The target is a PadR family transcriptional regulator from Cyanophyceae, possibly a single domain of it: MPAYSTQQLTPARAGPLYKSKGDINGASSAFFYELPPQSELLILWAIRNGRHPGVYGLDIQRAIEESSGGNIKISVGTLYSMLKRLRGKGYITSIEGSAPAGGGNRQYYSLTDTGNAVVNFADDFIARLQDWQP

The starting binder is a 68-residue minibinder: SMSKSEQIKKLKKEIAKLEQKMDKAPALVYKLVDADEEDSPETKYLISKVNKLQKQIKETEKKLKKLQ

This is the structural model for those sequences.
């Protein structure tokens, strides 16, 4: 028996099961998605605005550091461990491409449909909380 | 003038050289981490190499930005 696990609260899939044809995503229901931790959201947000073929891994790191004015830095090791985790959750995909200066191949990352849905859920949740009136 | 233009050209060449030294190292880190080898000596070496080259590229880019 696992010592602890909030098993199956992770939206490992496209979210909760939906029964209506008009409501396939369930993005209108806050309880069906677990909000990703901040570190995952930062990476997903950095990837979301990428253009074809995707965002180069070290550019994800740069985007987070620059957007935070240097206050948030992710080590290279942590970056690639988190990319593996996000891929395992089905939120991102990657393809190999050429480096601009030539040389070795690069991995370029983009959001899957599930990754986009999770990010949109997080954005909507945060916006509603910021606008909440007592 | 000619001196500033030569400095810009030199800095761009330096960045290109550093990126060539970076080579496949980030892709190898990704593959090793994916294979559960993130704690291996090879992975740690490659991460250190990437970190050092990134620092050098950032320093050179700052110099270039000041000239442009």
């Amino acid at each position: 028996m696992p010592a602890y696990s909030t098993q199956q609260l992770t939206p490992a899939r496209a979210g909760p099961l939906y029964k209506s044809k008009g409501d396939i995503n369930g993005a209108s229901s806050a309880f069906f998605y677990e909000l990703p931790p901040q570190s995952e959201l930062l990476i997903l947000w950095a990837i979301r605005n990428g253009r074809h073929p995707g965002v180069y891994g070290l550019d994800i790191q740069r985007a987070i550091e620059e957007s935070s004015g240097g206050n948030i830095k992710i080590s290279v090791g942590t970056l690639y461990s988190m990319l593996k985790r996000l891929r395992g959750k089905g939120y991102i995909t990657s393809i190999e491409g050429s480096a601009p200066a030539g040389g070795g191949n690069r991995q370029y990352y983009s959001l899957t449909d599930t990754g986009n849905a999770v990010v949109n859920f997080a954005d909507d949740f945060i916006a509603r909380l910021q606008d909440w009136q007592p | 003038s000619m001196s500033k233009s030569e400095q810009i050209k030199k800095l761009k060449k330096e960045i290109a050289k550093l990126e060539q030294k970076m080579d496949k190292a980030p892709a190898l880190v990704y593959k090793l981490v994916d294979a559960d080898e993130e704690d291996s000596p090879e992975t740690k070496y490659l991460i250190s190499k990437v970190n050092k080259l990134q620092k050098q590229i950032k320093e050179t880019e700052k110099k270039l930005k000041k000239l442009q």

The site combines target helices bearing Leu58, Val76 and Tyr80, strands bearing Gln107 and Tyr109, and a glycine-rich loop around Gly104. The binder meets it with two helices and their connecting loop, forming salt bridges to the target's Arg62, Glu65, Lys84 and Arg87. All structures and binding outcomes here are computed predictions, not measurements.

Each trial edits the parent, meaning the best binder so far.

## Trial 1

Binder Val33 rests against target Tyr80 and Lys84, and its backbone hydrogen-bonds to that lysine, with which binder Asp36 forms a salt bridge. Is V33Q with D36Y predicted to be beneficial, detrimental or neutral?

Strongly detrimental, so the parent stays. The variant cannot be placed reliably on the target, leaving its contacts unknown. Giving up a compact nonpolar side chain and a negative charge beside target Lys84 is a plausible cause.

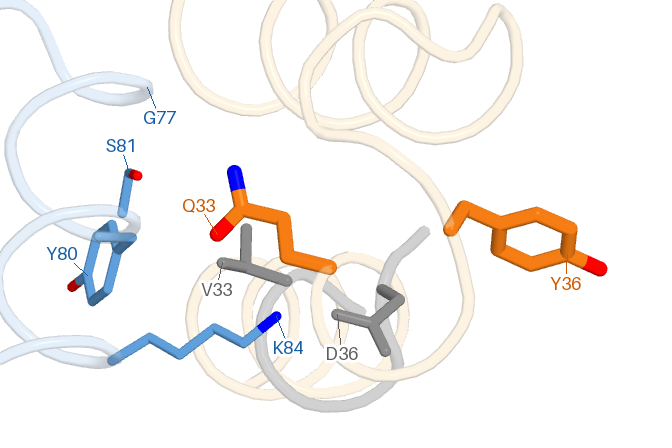
V33Q and D36Y near target Tyr80 and Lys84, with old side chains gray, new ones orange and target residues blue. Dashes in these pictures mark polar contacts in a single prediction; a bond that most other predictions lack is treated as absent in the text.

## Trial 2

Binder Val33 lies on target Tyr80 and Lys84, while Glu38, in the binder's loop, only grazes that lysine. Does V33L with E38A weaken or strengthen the modeled association?

It weakens it greatly, and no dependable binding arrangement emerges. Both replacements of Val33 so far are larger, which suggests limited room, though neither is tested alone.

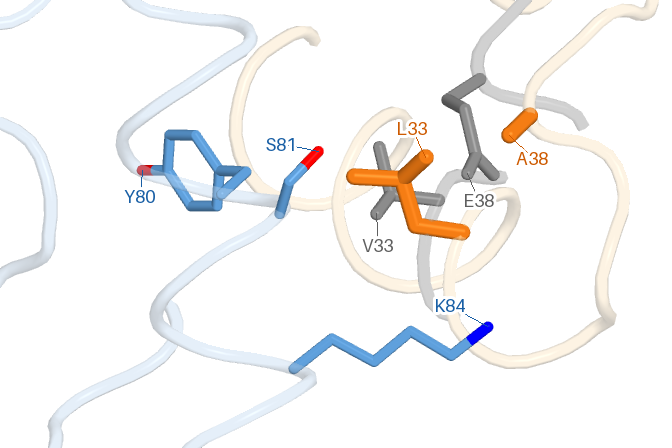
V33L and E38A beside target Tyr80, Ser81 and Lys84.

## Trial 3

Binder Asp36 pairs with target Lys84, and binder Glu61, on the second helix, with target Arg62. After D36E and E61R, does predicted binding go down?

Yes, it goes down, and the new contacts are uncertain. Arginine at 61 could repel target Arg62, while the longer acid at 36 may fit its salt bridge less well.

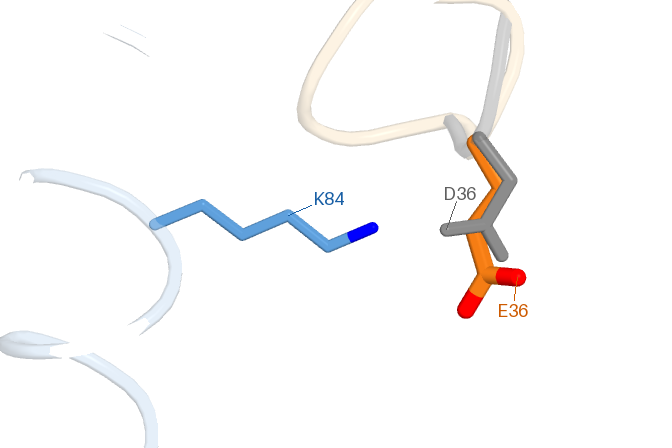
D36E beside target Lys84.

## Trial 4

Binder Asp34 forms a salt bridge with target Arg87, and binder Glu38 brushes target Lys84. Which describes the expected effect of D34V with E38Y: beneficial, detrimental or neutral?

Detrimental, by a wide margin. The model gives no trustworthy placement, but removing two acids probably makes the binder a poorer match for this positively charged patch.

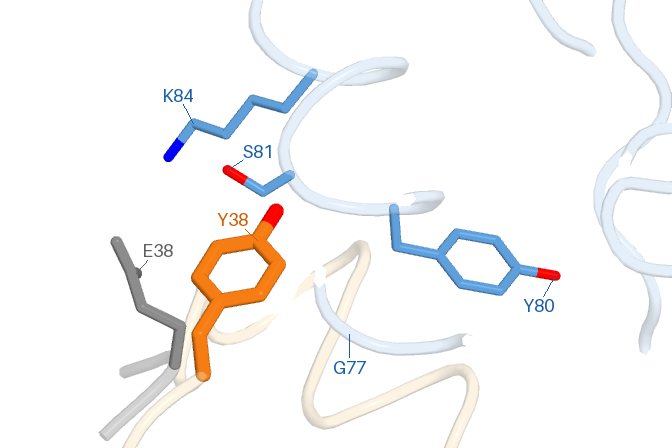
E38Y near target Tyr80, Ser81 and Lys84.

## Trial 5

Binder Asp23 hydrogen-bonds to the backbone of target Gly104. Binder Tyr30 lies against target Tyr80, Gln107 and Tyr109 and hydrogen-bonds to Arg87 and Ser94. Do D23I and Y30F strengthen or weaken the predicted association?

They weaken it, leaving the binder's position unresolved. Isoleucine has no polar group to offer the target's loop, which may matter, but its effect cannot be separated from the loss of the tyrosine hydroxyl.

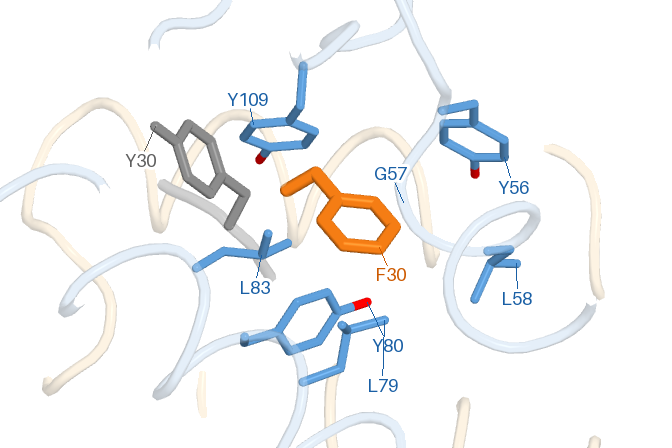
Y30F among target Leu58, Tyr80, Leu83 and Tyr109.

## Trial 6

Binder Met22 touches target Leu58, and binder Gln54 hydrogen-bonds to target Gln61. Does computed binding fall after M22A and Q54I?

Yes, it falls, so the starting binder is still the parent. There is no reliable complex to inspect, but alanine probably covers less of target Leu58, and isoleucine cannot keep the hydrogen bond.

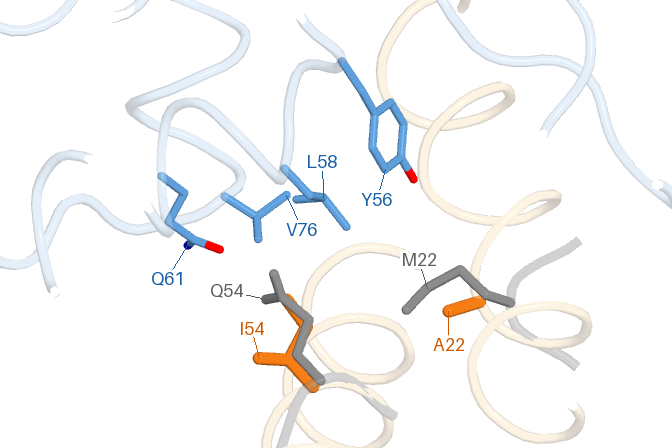
Q54I and M22A near target Leu58, Gln61 and Val76.

## Trial 7

Binder Asp23 hydrogen-bonds to the backbone of target Gly104, and binder Lys24 leans on the same glycine. Is the predicted effect of D23N with K24E beneficial, detrimental or neutral?

Beneficial, and both edits enter the parent. Asn23 and Glu24 make the same contacts as their predecessors, so contacts do not explain the gain. Asparagine can both donate and accept hydrogen bonds, which may suit exposed backbone, but either edit could be responsible.

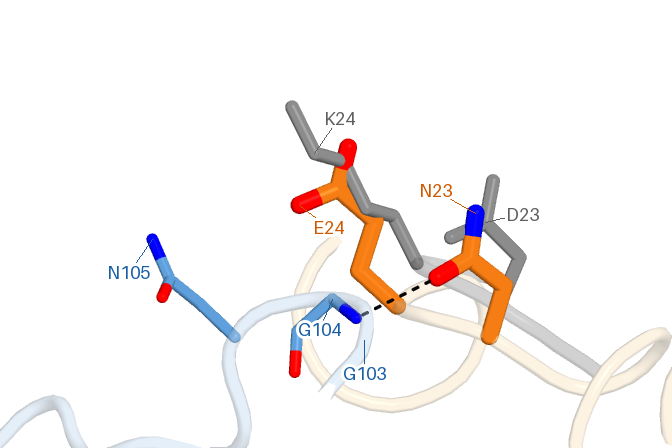
D23N and K24E beside target Gly103, Gly104 and Asn105.

## Trial 8

Binder Asn23 now holds the hydrogen bond to target Gly104, and binder Pro26 sits against target Leu58. Does the N23G and P26Y variant weaken or strengthen the modeled association?

It weakens it sharply. Binder Tyr26 reaches target Tyr56, Gly57, Leu58 and Tyr80, and binder Glu38 gains a salt bridge to target Lys84. However, binder Gly23 only skims target Asn105, and binder Tyr30 leaves target Tyr109. The lost hydrogen bond, glycine's flexibility or the bulky new ring may outweigh the added contacts.

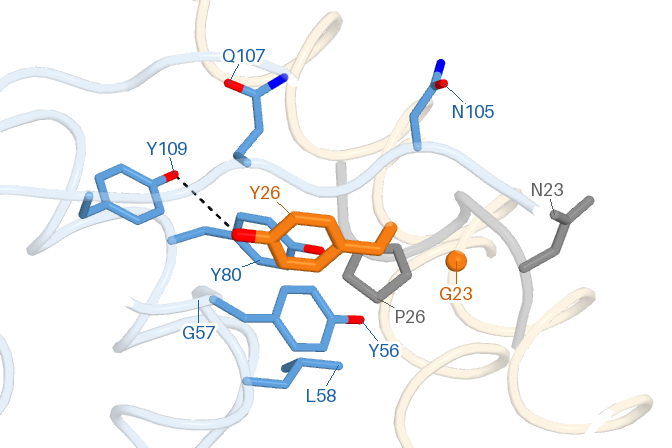
P26Y and N23G with target Tyr56, Leu58, Tyr80 and Asn105.

## Trial 9

Ala16, on the binder's first helix, has no lasting contact with the target. After A16I, does predicted binding go down?

No, it goes up instead, and the edit is carried forward. Binder Ile16 makes only glancing contact with target Ala101. A larger nonpolar side chain may help shelter the loop's edge, although so light a touch hardly explains the gain.

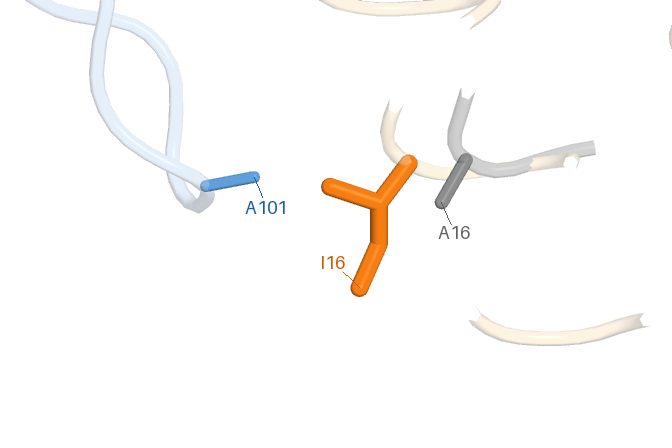
A16I near target Ala101.

## Trial 10

Binder Ala27 just reaches target Asn105 and Gln107. In this parent, binder Tyr30 contacts target Tyr80, Leu83, Gln107 and Tyr109 and hydrogen-bonds to Arg87. Are A27M and Y30I together expected to be beneficial, detrimental or neutral?

Beneficial, making this the new parent. Binder Met27 stretches across target Glu96, Asn105, Arg106 and Gln107, while binder Ile30 keeps target Tyr80 and Gln107. Binder Gln20 now meets target Gly103, and binder Asn23 bonds to the backbone of target Gly102 and Gly103. Packing is lost between binder Glu24 and target Gly104, and between binder Pro26 and Gln54 and target Leu58. A flexible methionine and a smaller residue at 30 may jointly seat the helix better against the loop.

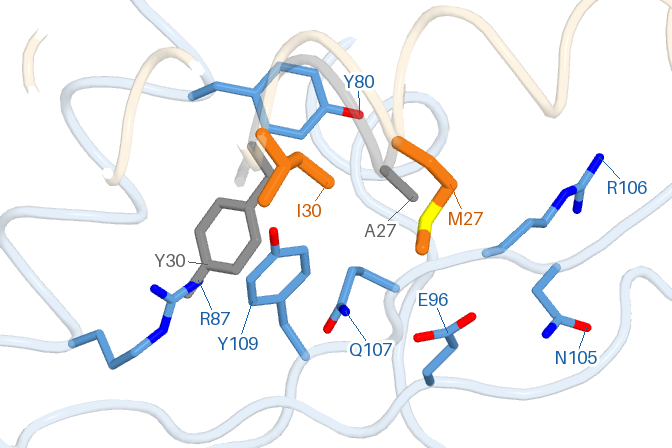
Y30I and A27M with target Tyr80, Glu96, Asn105, Arg106 and Gln107.

## Trial 11

Binder Glu38 now lightly touches target Ser81. Does E38D weaken or strengthen the predicted association?

It does neither to any clear degree, and the parent keeps Glu38. Binder Asp38 gains a hydrogen bond to target Ser81, but this may merely replace a similar bond to water.

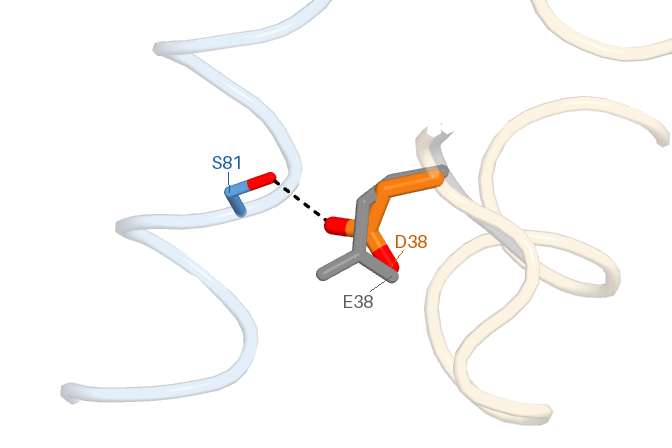
E38D beside target Ser81.

## Trial 12

Binder Lys10 makes no persistent target contact. Binder Gln20 hydrogen-bonds to the backbone of target Ala101 and rests on Gly103. Does modeled binding drop after K10A and Q20K?

Yes, it drops. Binder Ala10 remains out of contact, and binder Lys20 only brushes target Ala101 and Gly102. Binder Asn23 loses its bonds to target Gly102 and Arg106, and binder Pro26 comes away from target Tyr80. A looser hold on the loop seems likely, though this pair alone cannot exclude an effect of K10A.

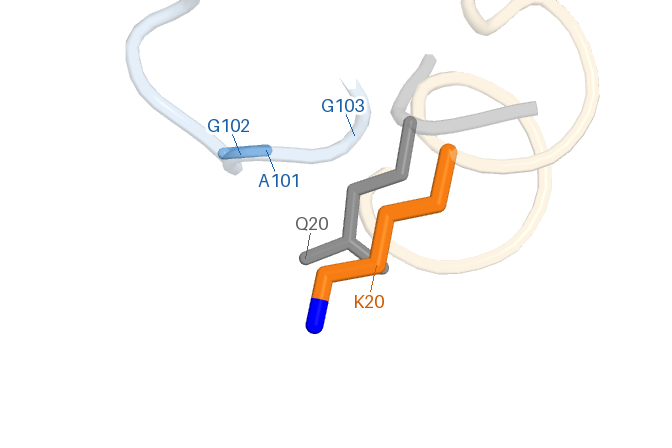
Q20K near target Ala101, Gly102 and Gly103.

## Trial 13

Binder Asn23 hydrogen-bonds to target Gly102, Gly103 and Arg106, while binder Lys58 pairs with target Glu65. Is N23L with K58L beneficial, detrimental or neutral in the prediction?

Severely detrimental. Binder Leu23 has no stable contact, and binder Leu58 touches target Arg62 in place of the salt bridge. Binder Gln20 also lets go of the loop. New contacts elsewhere, including a bond from binder Glu24 to the backbone of target Asn105, apparently cannot make up for removing polar partners at both ends of the site.

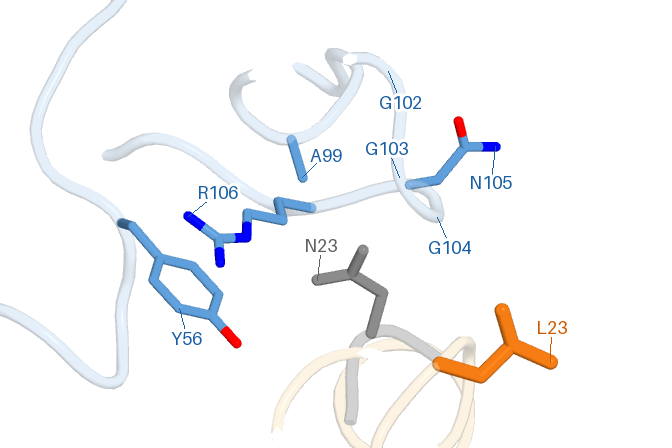
N23L beside target Gly102, Gly103, Gly104 and Arg106.

## Trial 14

Binder Gln20 links to the backbone of target Ala101 and lies against Gly103. Does Q20K alone strengthen or weaken the computed association?

It weakens it, so this edit is costly even without K10A. Binder Lys20 scarcely reaches target Ala101 and Gly102. Binder Pro26 and Val29 lose target Tyr80, and binder Val33 no longer packs against target Lys84. The glutamine's amide may help position the whole first helix.

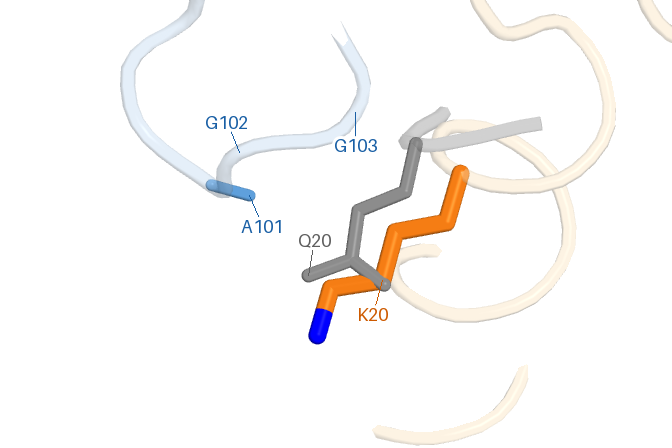
Q20K with target Ala101, Gly102 and Gly103.

## Trial 15

Binder Gln20 holds target Ala101 and Gly103, and binder Met27 spans target Glu96 and Asn105 through Gln107. After Q20A and M27W, does expected binding go down?

Yes, a long way. Binder Ala20 loses the loop, while binder Trp27 hydrogen-bonds to target Glu96 and keeps Asn105 but gives up Arg106 and Gln107. Binder Lys31 gains a salt bridge to target Glu96, yet binder Asn23 loses its bonds to target Gly102 and Arg106. The missing amide, the rigid ring or both may spoil the fit.

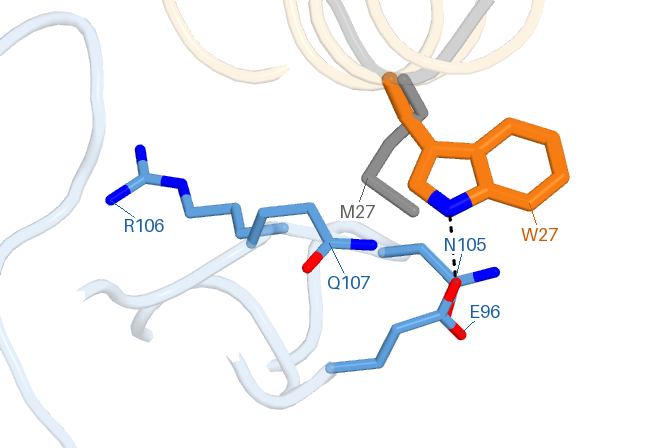
M27W against target Glu96, Asn105, Arg106 and Gln107.

## Trial 16

On the binder's second helix, Ile47 contacts target Val76 and Gln54 hydrogen-bonds to target Gln61. Is I47W with Q54I predicted to be beneficial, detrimental or neutral?

Highly detrimental. Binder Trp47 covers target Val76, Gly77 and Tyr80, and binder Ile54 trades the hydrogen bond for contact with target Leu58. Meanwhile, binder Asn23 loses target Gly103, and binder Pro26 loses target Tyr80. Added bulk on one helix may displace the other.

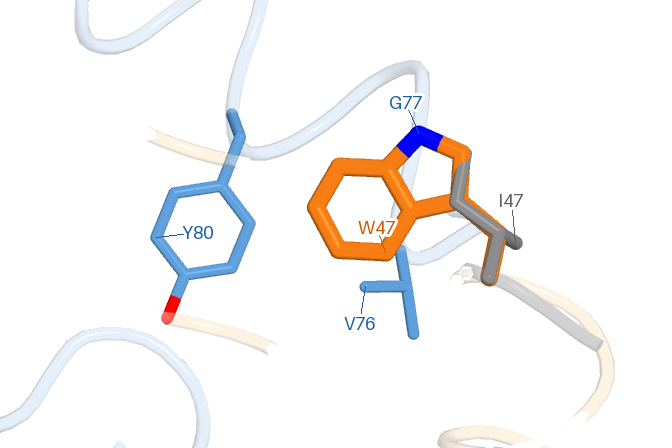
I47W beside target Val76, Gly77 and Tyr80.

## Trial 17

Binder Val50 nestles against target Leu58 and Val76, and binder Glu61 forms a salt bridge with target Arg62. Do V50L and E61R weaken or strengthen the modeled association?

They weaken it. Although larger, binder Leu50 only grazes the same two residues. Binder Arg61 lies against target Arg62, and binder Lys58 ends up near target Lys73. Repulsion between like charges would fit both trials containing E61R, and poorer packing may add to it here.

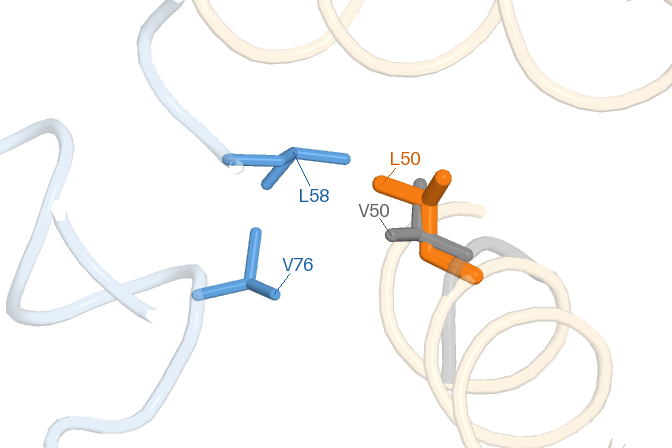
V50L near target Leu58 and Val76.

## Trial 18

Binder Gln20 engages target Ala101 and Gly103, whereas binder Asn51 hardly touches target Val76. Does predicted binding decline after Q20E and N51H?

Yes, it declines, and the parent stays. Binder His51 packs against target Ser75 and Val76 and bonds to the latter's backbone, but binder Glu20 has no lasting contact. Binder Asn23 loses target Gly102, and binder Pro26 and Val29 lose target Tyr80. Glutamate lacks glutamine's hydrogen-bond donor, a possible cause consistent with the other replacements at 20.

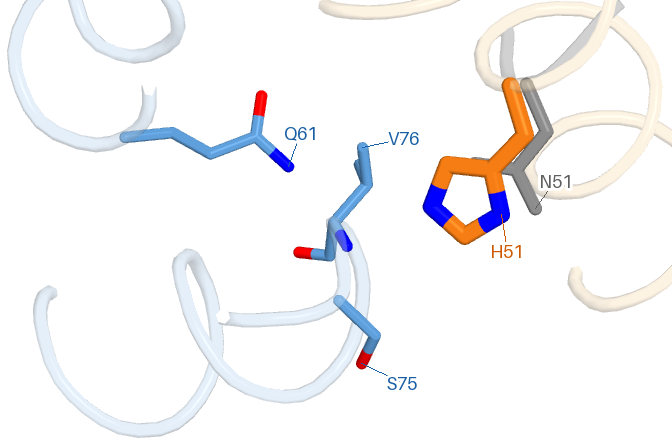
N51H near target Gln61, Ser75 and Val76.

## The best design and what the predictions favor

The best design comes from trial 10, carries A16I, D23N, K24E, A27M and Y30I, and is predicted to bind far better than the start, with a confidently modeled interface: SMSKSEQIKKLKKEIIKLEQKMNEAPMLVIKLVDADEEDSPETKYLISKVNKLQKQIKETEKKLKKLQ

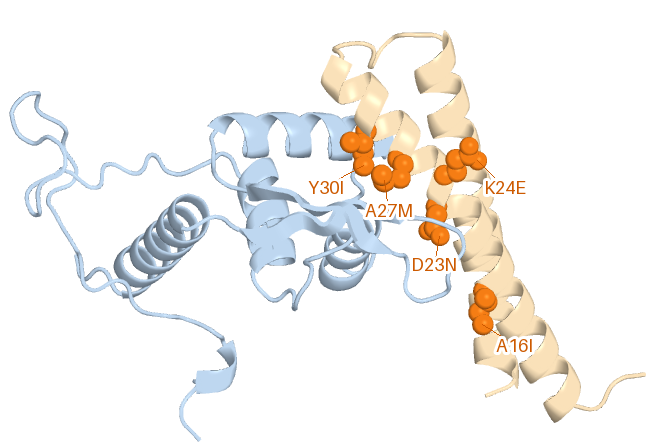
The whole final complex, with the target pale blue, the binder pale orange and side chains that differ from the start as orange spheres.

At the target's glycine-rich loop, the predictions favor neutral amides that hydrogen-bond to backbone, namely binder Gln20 and Asn23, with isoleucine nearby at 16. Beside the target's strands, they favor flexible Met27 together with Ile30 on the binder. Of these positions, only 16 and 20 are tested by single edits.

Over target Leu58, Val76 and Tyr80, the favored surface is nonpolar and modest in size: binder Met22, Pro26, Val29, Ile30, Val33, Ile47 and Val50. Around it, binder Asp34, Asp36, Lys58 and Glu61 complement the charges of target Arg87, Lys84, Glu65 and Arg62, respectively, and binder Gln54 hydrogen-bonds to target Gln61.

The predictions argue against replacing the amides at binder positions 20 and 23, removing or reversing paired charges, enlarging the valines at 33 and 50, or putting large aromatic rings at 26, 27 or 47, although most of this evidence comes from paired edits. They favor a binder that holds the target's loop and Tyr80 together over one that gains contacts elsewhere at their expense.